The target is a hemerythrin-like domain-containing protein from Rhodospirillales. The site lies across the face of its helices and takes in a loop near the C-terminus, offering a mix of hydrophobic and charged side chains.

Target sequence: MSYVRWTPAMSVGEPRLDRDHRVLIGLINRVESARDTTVAGGGTRHDVLADVLATLIAYTVFHFGREEQVMAACGYPDLDVHRDEHEALTAEVRALAERFAADPLAIPLDDVLAFLRDWLSHHILLQDMAYRDVVNRQPEAAAAAAAAYGDFDFAAAALAASEPELEDAS

The starting design was a 68-residue helical minibinder: NIYRLFKRFLEEEFGSDEAFIDYAKSTSPEEARDFARRYLLENGVSDPEDHRYFFDYFMAALRLAARQ

Modelled complex:
Amino acid sequence: MSYVRWTPAMSVGEPRLDRDHRVLIGLINRVESARDTTVAGGGTRHDVLADVLATLIAYTVFHFGREEQVMAACGYPDLDVHRDEHEALTAEVRALAERFAADPLAIPLDDVLAFLRDWLSHHILLQDMAYRDVVNRQPEAAAAAAAAYGDFDFAAAALAASEPELEDAS
Amino acid sequence: NIYRLFKRFLEEEFGSDEAFIDYAKSTSPEEARDFARRYLLENGVSDPEDHRYFFDYFMAALRLAARQ
Repeated sequence: MSYVRWTPAMSVGEPRLDRDHRVLIGLINRVESARDTTVAGGGTRHDVLADVLATLIAYTVFHFGREEQVMAACGYPDLDVHRDEHEALTAEVRALAERFAADPLAIPLDDVLAFLRDWLSHHILLQDMAYRDVVNRQPEAAAAAAAAYGDFDFAAAALAASEPELEDAS
Repeated sequence: NIYRLFKRFLEEEFGSDEAFIDYAKSTSPEEARDFARRYLLENGVSDPEDHRYFFDYFMAALRLAARQ
């Protein structure tokens, strides 16, 4: 099964951050689904994939901004380190999208999917777990900062978040 | 935050979803990048990372609108 599934081990204890992670999972799973619809014609698989990658990058930037506001509000002491990791992750996915846009055939789709799955797992399971205890000790401050950051308005991201994953994860 | 500036950009420069959709269908990536850069500079934004974030938002929005 190539699809990414949300599990309770991924929770950072703040519902809006967890929802952001589920949206990112949904966007990665849309890349996998787009692979299966390549014959769908003039809007080719490559155009759909480019749209999903652009949306993924934008949502990633938004989500990292929310995380940083939550960490700041909770006084997380290694915020600067986490920001550097966010910048590195964002640069990686931008570079992937640029190469894909320049030549969609230069990178096998399975390599794109493997990269995105590893990229997301590294972020959630390793980097974000570092702040979980600090955030969970201050749930009101975390929730207030997450809410004040706002909501992402793009219809495609909302669609990705609302689509059932092919796995039983929600 | 730069996302709030981006939302203001959409409201100020396009005014309606229909106008933005029309722009998205007619613009090129180069024209859109130049437009975004001018808006950012006019609003005092010089940090290269803020430019990149803004453009990330703009490109995603343009692609979604063009498919309408």

The structures and binding effects described here may be plausible, but all were computed and none was measured. Each round mutated the best design so far, called the reference, and was compared with it.

At the start, the binder met the target mainly through helices 1 and 4. Its Y3 and Y57 lay against target F62 and F152, while its K7, D56 and R67 formed salt bridges with target D153, R94 and D51, respectively.

Round 1 tried A60Y+A61L+L64V, and the predicted effect was negative. All three positions are in helix 4, where A60 had rested on target A54, and A61 and L64 on target F154. The variant could not be placed with confidence. A tyrosine may have been too bulky for the space an alanine had filled, though the other mutations could also have been responsible.

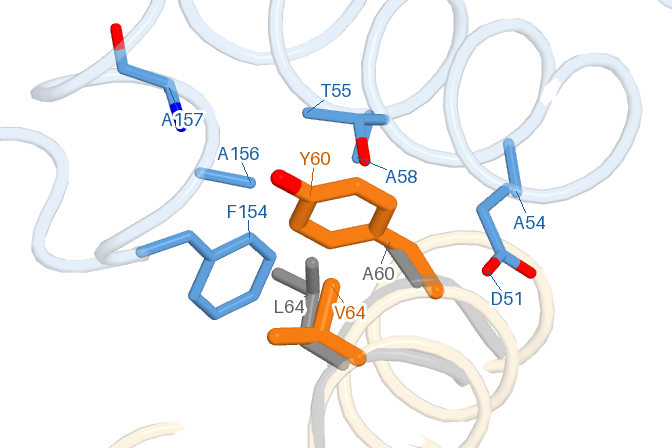
A60Y and L64V laid onto the earlier pose near target A54 and F154, with old side chains in gray, new ones in orange and target residues in blue. In every panel, a dashed line is a polar contact in that particular model; only those that persist from model to model count as bonds in the text.

In round 2, Y3I+A61W+R67A gave a poorer predicted binder, again without a reliable pose. It removed the ring that had sat against target F62 and F152 and the charge that had paired with target D51, while putting a much larger side chain at binder position 61. The starting design remained the reference.

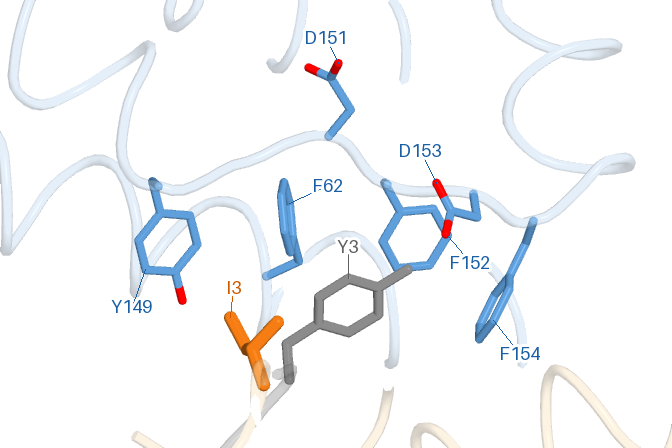
Y3I laid onto the earlier pose, beside target F62, F152 and D153.

E49N+A61W+R63I, in round 3, was predicted to strengthen binding and became the reference. Binder E49 had been close to target E87, so a neutral asparagine probably relieved some repulsion. W61 spread its broad ring over target A58, F152 and A156, where alanine had reached only F154. I63 gave up the arginine's salt bridge to target D51 for a hydrophobic contact with A54. The pose shifted, and binder R52 gained a salt bridge to target E87. No mutation can take sole credit, but A61W had now appeared in both a loss and a gain, a reminder that a group's result says little about each member.

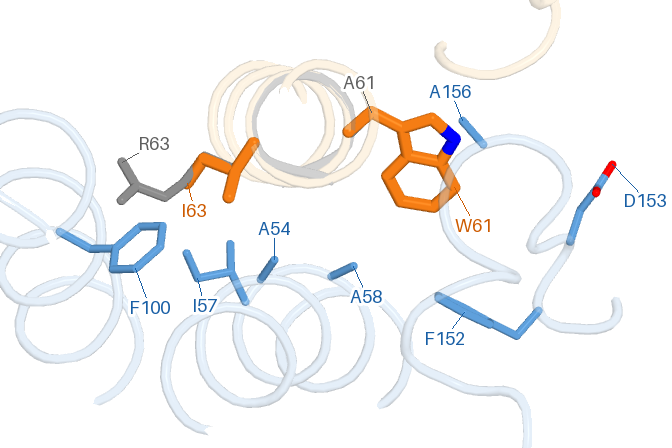
R63I and A61W near target A54, A58, F152 and A156, with the old binder laid onto the new pose.

Round 4 brought D17F+R52K+L64I, which was predicted to diminish binding sharply. Binder D17, in helix 2, had only grazed the target, but R52 had paired with target E68 and E87, and L64 had leaned on target A54 and A157. Lysine keeps the charge with less reach, and isoleucine branches closer to the backbone. With no dependable pose, the cause stayed unclear.

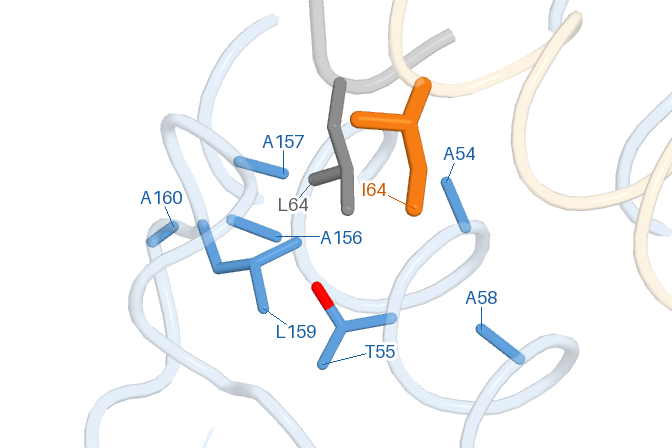
L64I among target A54, T55, A58 and A157.

The F20Y+R52H+D56M variant of round 5 was far inferior by the score, and its placement was uncertain. Binder F20 had made no lasting target contact. The other two mutations put ion pairs at risk: histidine is mostly neutral and a weak substitute for R52 beside target E68 and E87, and methionine cannot reproduce the salt bridge from D56 to target R94.

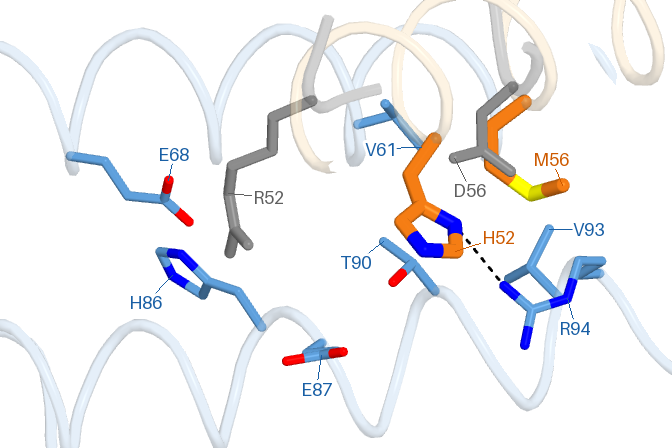
D56M and R52H near target V61, E68, E87 and R94.

For Y53K+Y57V+W61A in round 6, the predicted effect was strongly negative. Three aromatic side chains left helix 4 at once. Y53 had covered target V61, F64, E68 and T90, Y57 had lain on target V61 and F62 with hydrogen bonds to the F62 backbone and Y149, and W61 had reached target F152. Losing so much surface together may explain why no credible pose emerged.

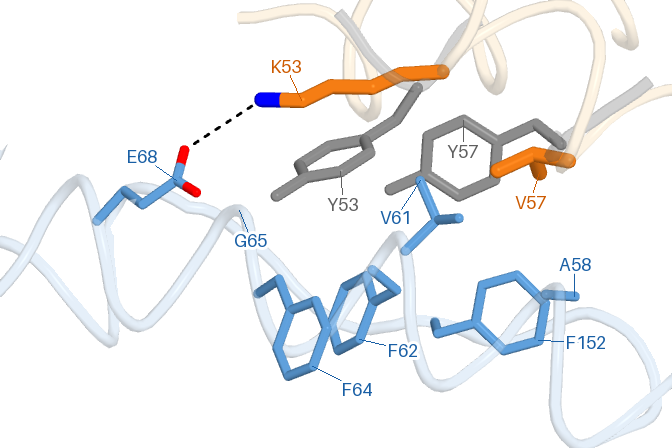
Y53K and Y57V facing target V61, F62, F64 and E68.

Round 7, R33K+Y57R+A60V, produced a much poorer predicted binder with no trustworthy pose. Binder R33, in helix 3, had merely brushed target E98. The likelier problems were a charge replacing Y57 on the hydrophobic patch of target V61 and F62, and a branched valine where A60 had fitted against target I57 and A58.

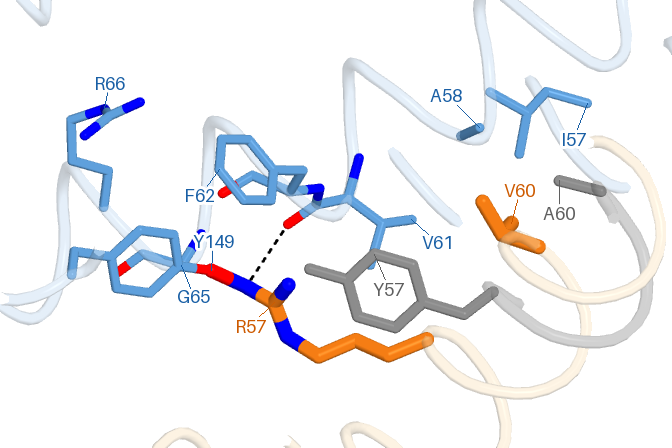
Y57R and A60V beside target I57, A58, V61 and F62.

Round 8 made the single mutation D17E, which was predicted to weaken binding. The aspartate had been just within reach of target A155, and the glutamate held no stable contact. Elsewhere, binder Y53 came away from target V61 and T90, while R52 settled against target E87. The contacts do not explain how so mild a substitution had this effect.

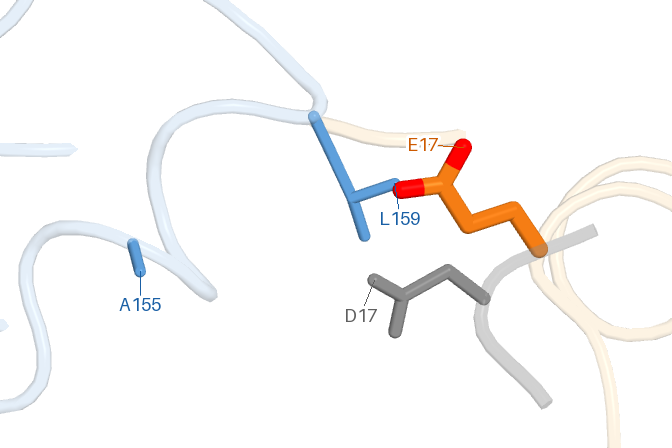
D17E near target A155 and L159.

Y3F+D17Y+I63F followed in round 9 and was inferior by the score. The new rings found partners: Y17 met target L159, and F63 touched target A54, I57, A97, E98 and A101. But the pose moved, F3 lacked the tyrosine's contact with target F152 and its hydrogen bond to the D153 backbone, and binder Y53 left target V61 and T90. The new packing at the edges apparently did not make up for these losses.

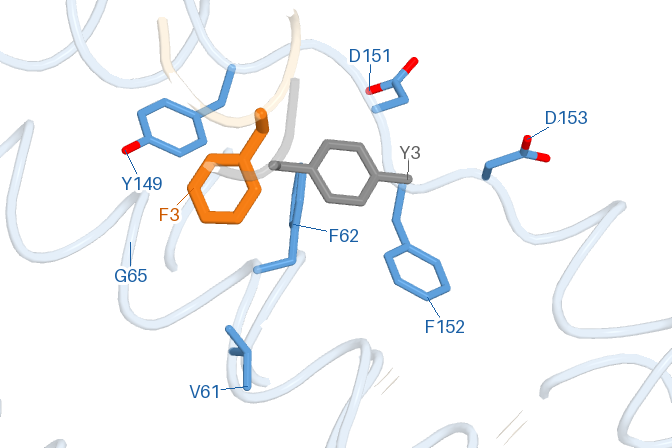
Y3F among target F62, Y149, F152 and D153.

In round 10, Y3L+R33Y+R67Y was predicted to weaken binding greatly, and the binder had no well-defined position. Leucine removed the ring that had met target F62, Y149 and F152. Tyrosine at position 67 could not supply the arginine's salt bridge to target D51. Both are plausible costs, whereas binder R33 had had little contact to lose.

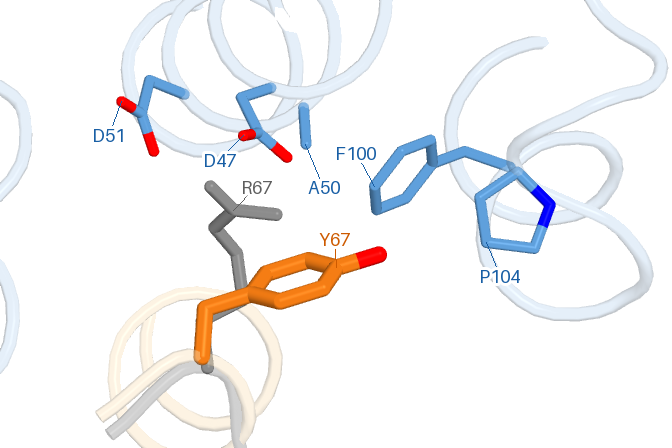
R67Y laid onto the earlier pose, near target D47, A50 and D51.

Round 11 tested Y3H+Y57A+W61A, a far poorer predicted binder that also lacked a reliable pose. These three binder residues had together covered the target's aromatic cluster of F62, Y149 and F152. A smaller, more polar ring and two methyl groups probably left too little to hold it.

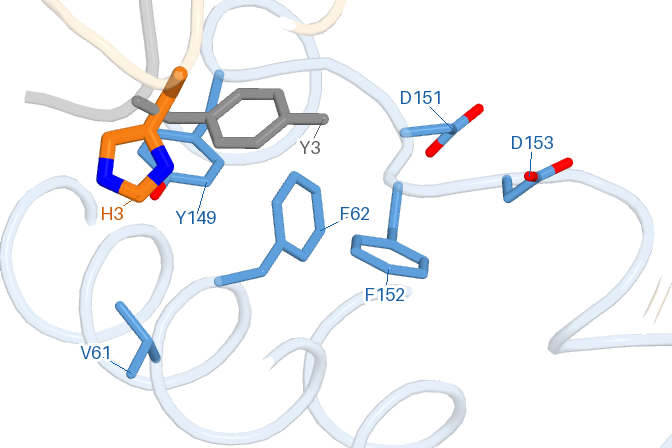
Y3H beside target F62, Y149 and F152.

With Y3L+D56G+Y57F in round 12, the predicted effect was again heavily negative. The binder lost its ring at position 3, its salt bridge from D56 to target R94, and the hydroxyl of Y57, which had been hydrogen bonded to the target. Glycine also tends to destabilize helices. No convincing pose was available to separate these possibilities, and the round 3 design remained the reference.

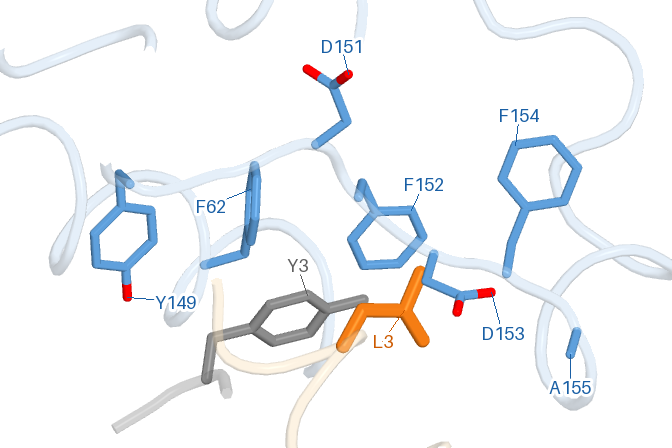
Y3L laid onto the earlier pose, near target F62, Y149 and F152.

Round 13 combined Y3F+R52Q+Y53K, which was predicted to boost binding and was carried forward. In a shifted pose, F3 lay against target F62, D151 and F152. Q52 rested on target R94 in place of the arginine's salt bridges to E68 and E87, and K53 kept only the contact with target V61. Binder Y57 gained target F152, while K7 lost its salt bridge. The contacts offer no simple explanation, although removing R52 did end its like-charge encounter with target R83. Evidently neither R52 nor Y53 was indispensable, so their loss alone need not explain rounds 4 to 6.

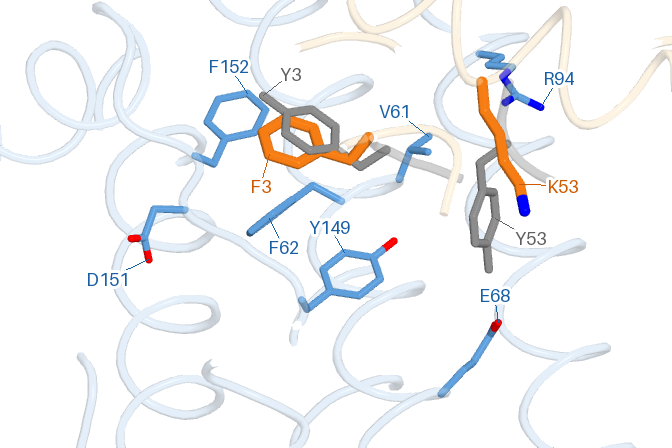
Y3F and Y53K with target V61, F62, D151 and F152.

R4K+K53Q+I63E, in round 14, was predicted to diminish binding substantially. K4 kept the arginine's hydrogen bond to the backbone of target A148, and Q53 traded packing on target V61 for a hydrogen bond to E68. Binder I63 had lain against target D51, an unwelcoming neighbor for another acid, and E63 ended up only skimming target A54. Repulsion may have contributed to the change in pose, which took binder F3 off target D151 and F152.

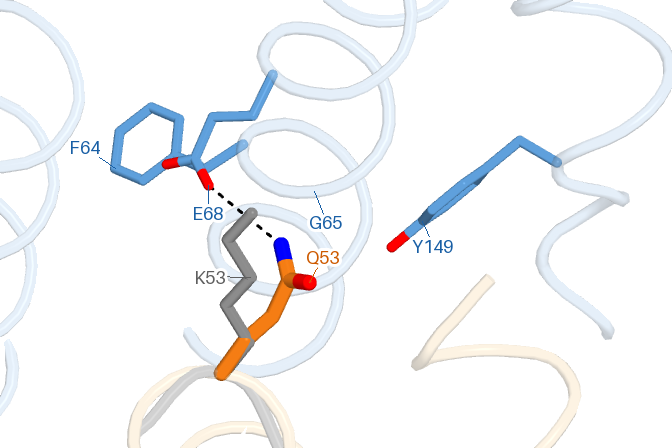
K53Q near target F64, G65 and E68, with the old binder laid onto the new pose.

In round 15, F3W alone gave a better predicted binder and the next reference. Tryptophan kept the contacts with target F62, D151 and F152, added Y149, and formed a hydrogen bond to the D151 backbone. Binder R67 also gained a salt bridge to target D47. This isolated mutation suggests that the pocket favors a large ring that can donate a hydrogen bond, which phenylalanine's cannot.

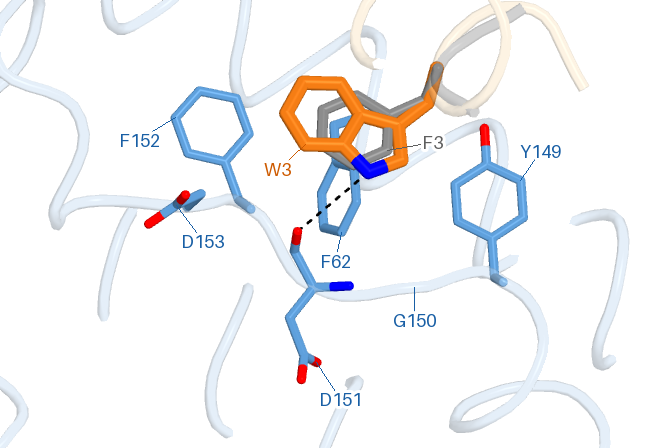
F3W among target F62, Y149, D151 and F152.

Round 16 introduced W3Y+R4D+D17N, which was superior by the score and replaced the reference. Y3 touched less of the target than tryptophan had, but held target F62 and F152 and hydrogen bonded to the D153 backbone. D4 lost the bond to target A148, and position 17 stayed clear of the target. Meanwhile binder K7 recovered its salt bridge to target D153, N49 bonded to target E87, and I63 regained target A54. These gains may have outweighed the losses, but the round did not show that tyrosine itself beats tryptophan.

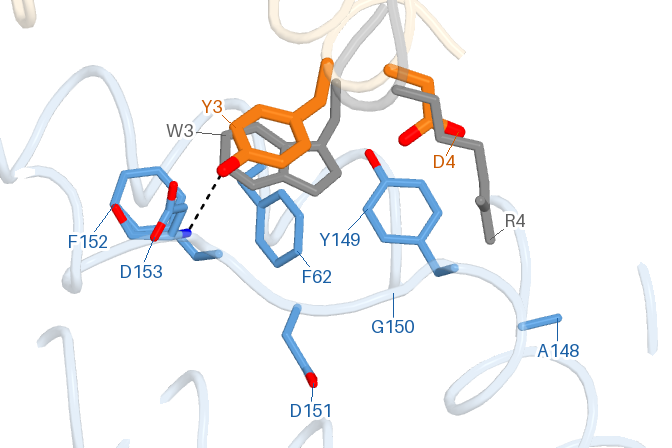
W3Y and R4D near target F62, A148, F152 and D153.

For N17I+N49H+Q68T in round 17, the predicted effect was markedly negative. Binder position 17 still made no lasting contact. H49 kept the hydrogen bond to target E87 and added packing on R83, while T68 hardly reached target A161, where glutamine had rested on A158. The pose shifted and binder K53 paired with target E68, but Y3 and K7 both lost their bonds to target D153, which may have mattered more.

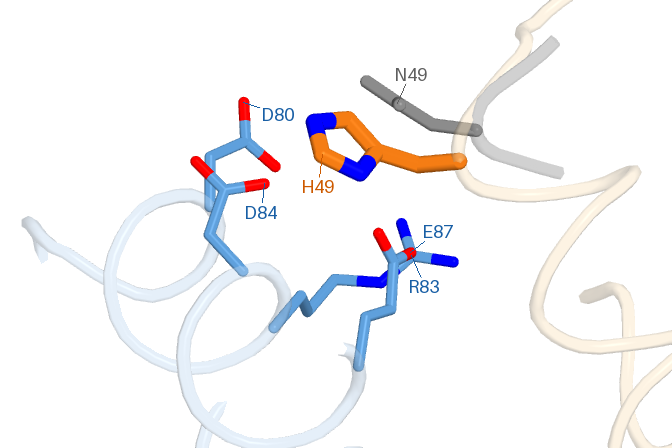
N49H near target R83 and E87, with the old binder laid onto the new pose.

The best design overall was the one from round 16, a far better predicted binder than the start, with a confidently modelled interface. It carried R4D+D17N+E49N+R52Q+Y53K+A61W+R63I, and position 3 had returned to tyrosine.

Final sequence: NIYDLFKRFLEEEFGSNEAFIDYAKSTSPEEARDFARRYLLENGVSDPNDHQKFFDYFMAWLILAARQ

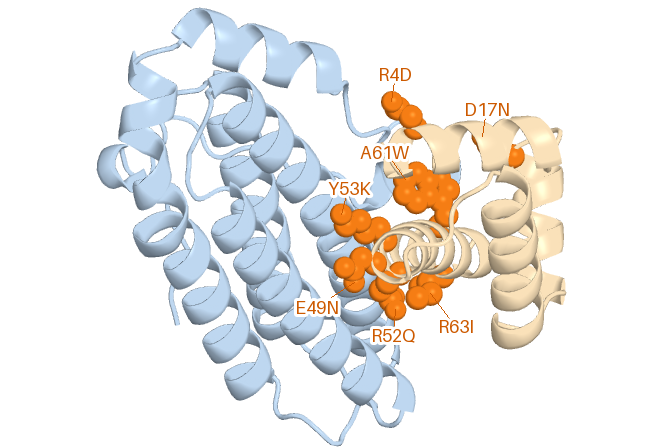
The final complex, with the target in pale blue, the binder in pale orange and side chains that differ from the start as orange spheres.

For this target, the predictions favor aromatic side chains over the patch around F62 and F152. That means tyrosine or tryptophan at binder position 3, able to hydrogen bond to the target's loop backbone, together with Y57 on target A58, V61 and F62, and W61 on target F152 and L159. Farther along helix 4, they favor a small A60 and a hydrophobic I63 against target A54, with L64 reaching target L159. Around this core, they favor complementary charges: binder K7 for target D153, D56 for target R94, and R67 for target D47 and D51. Neutral amides at binder positions 49 and 52 suited the charged edge near target E87 and R94.

The predictions argue against aliphatic residues or histidine at binder position 3, replacing Y57, enlarging A60, removing the charge at 56 or 67, and placing acids opposite target D51 or E87. Those mutations were tested only in groups, so each warning is an inference.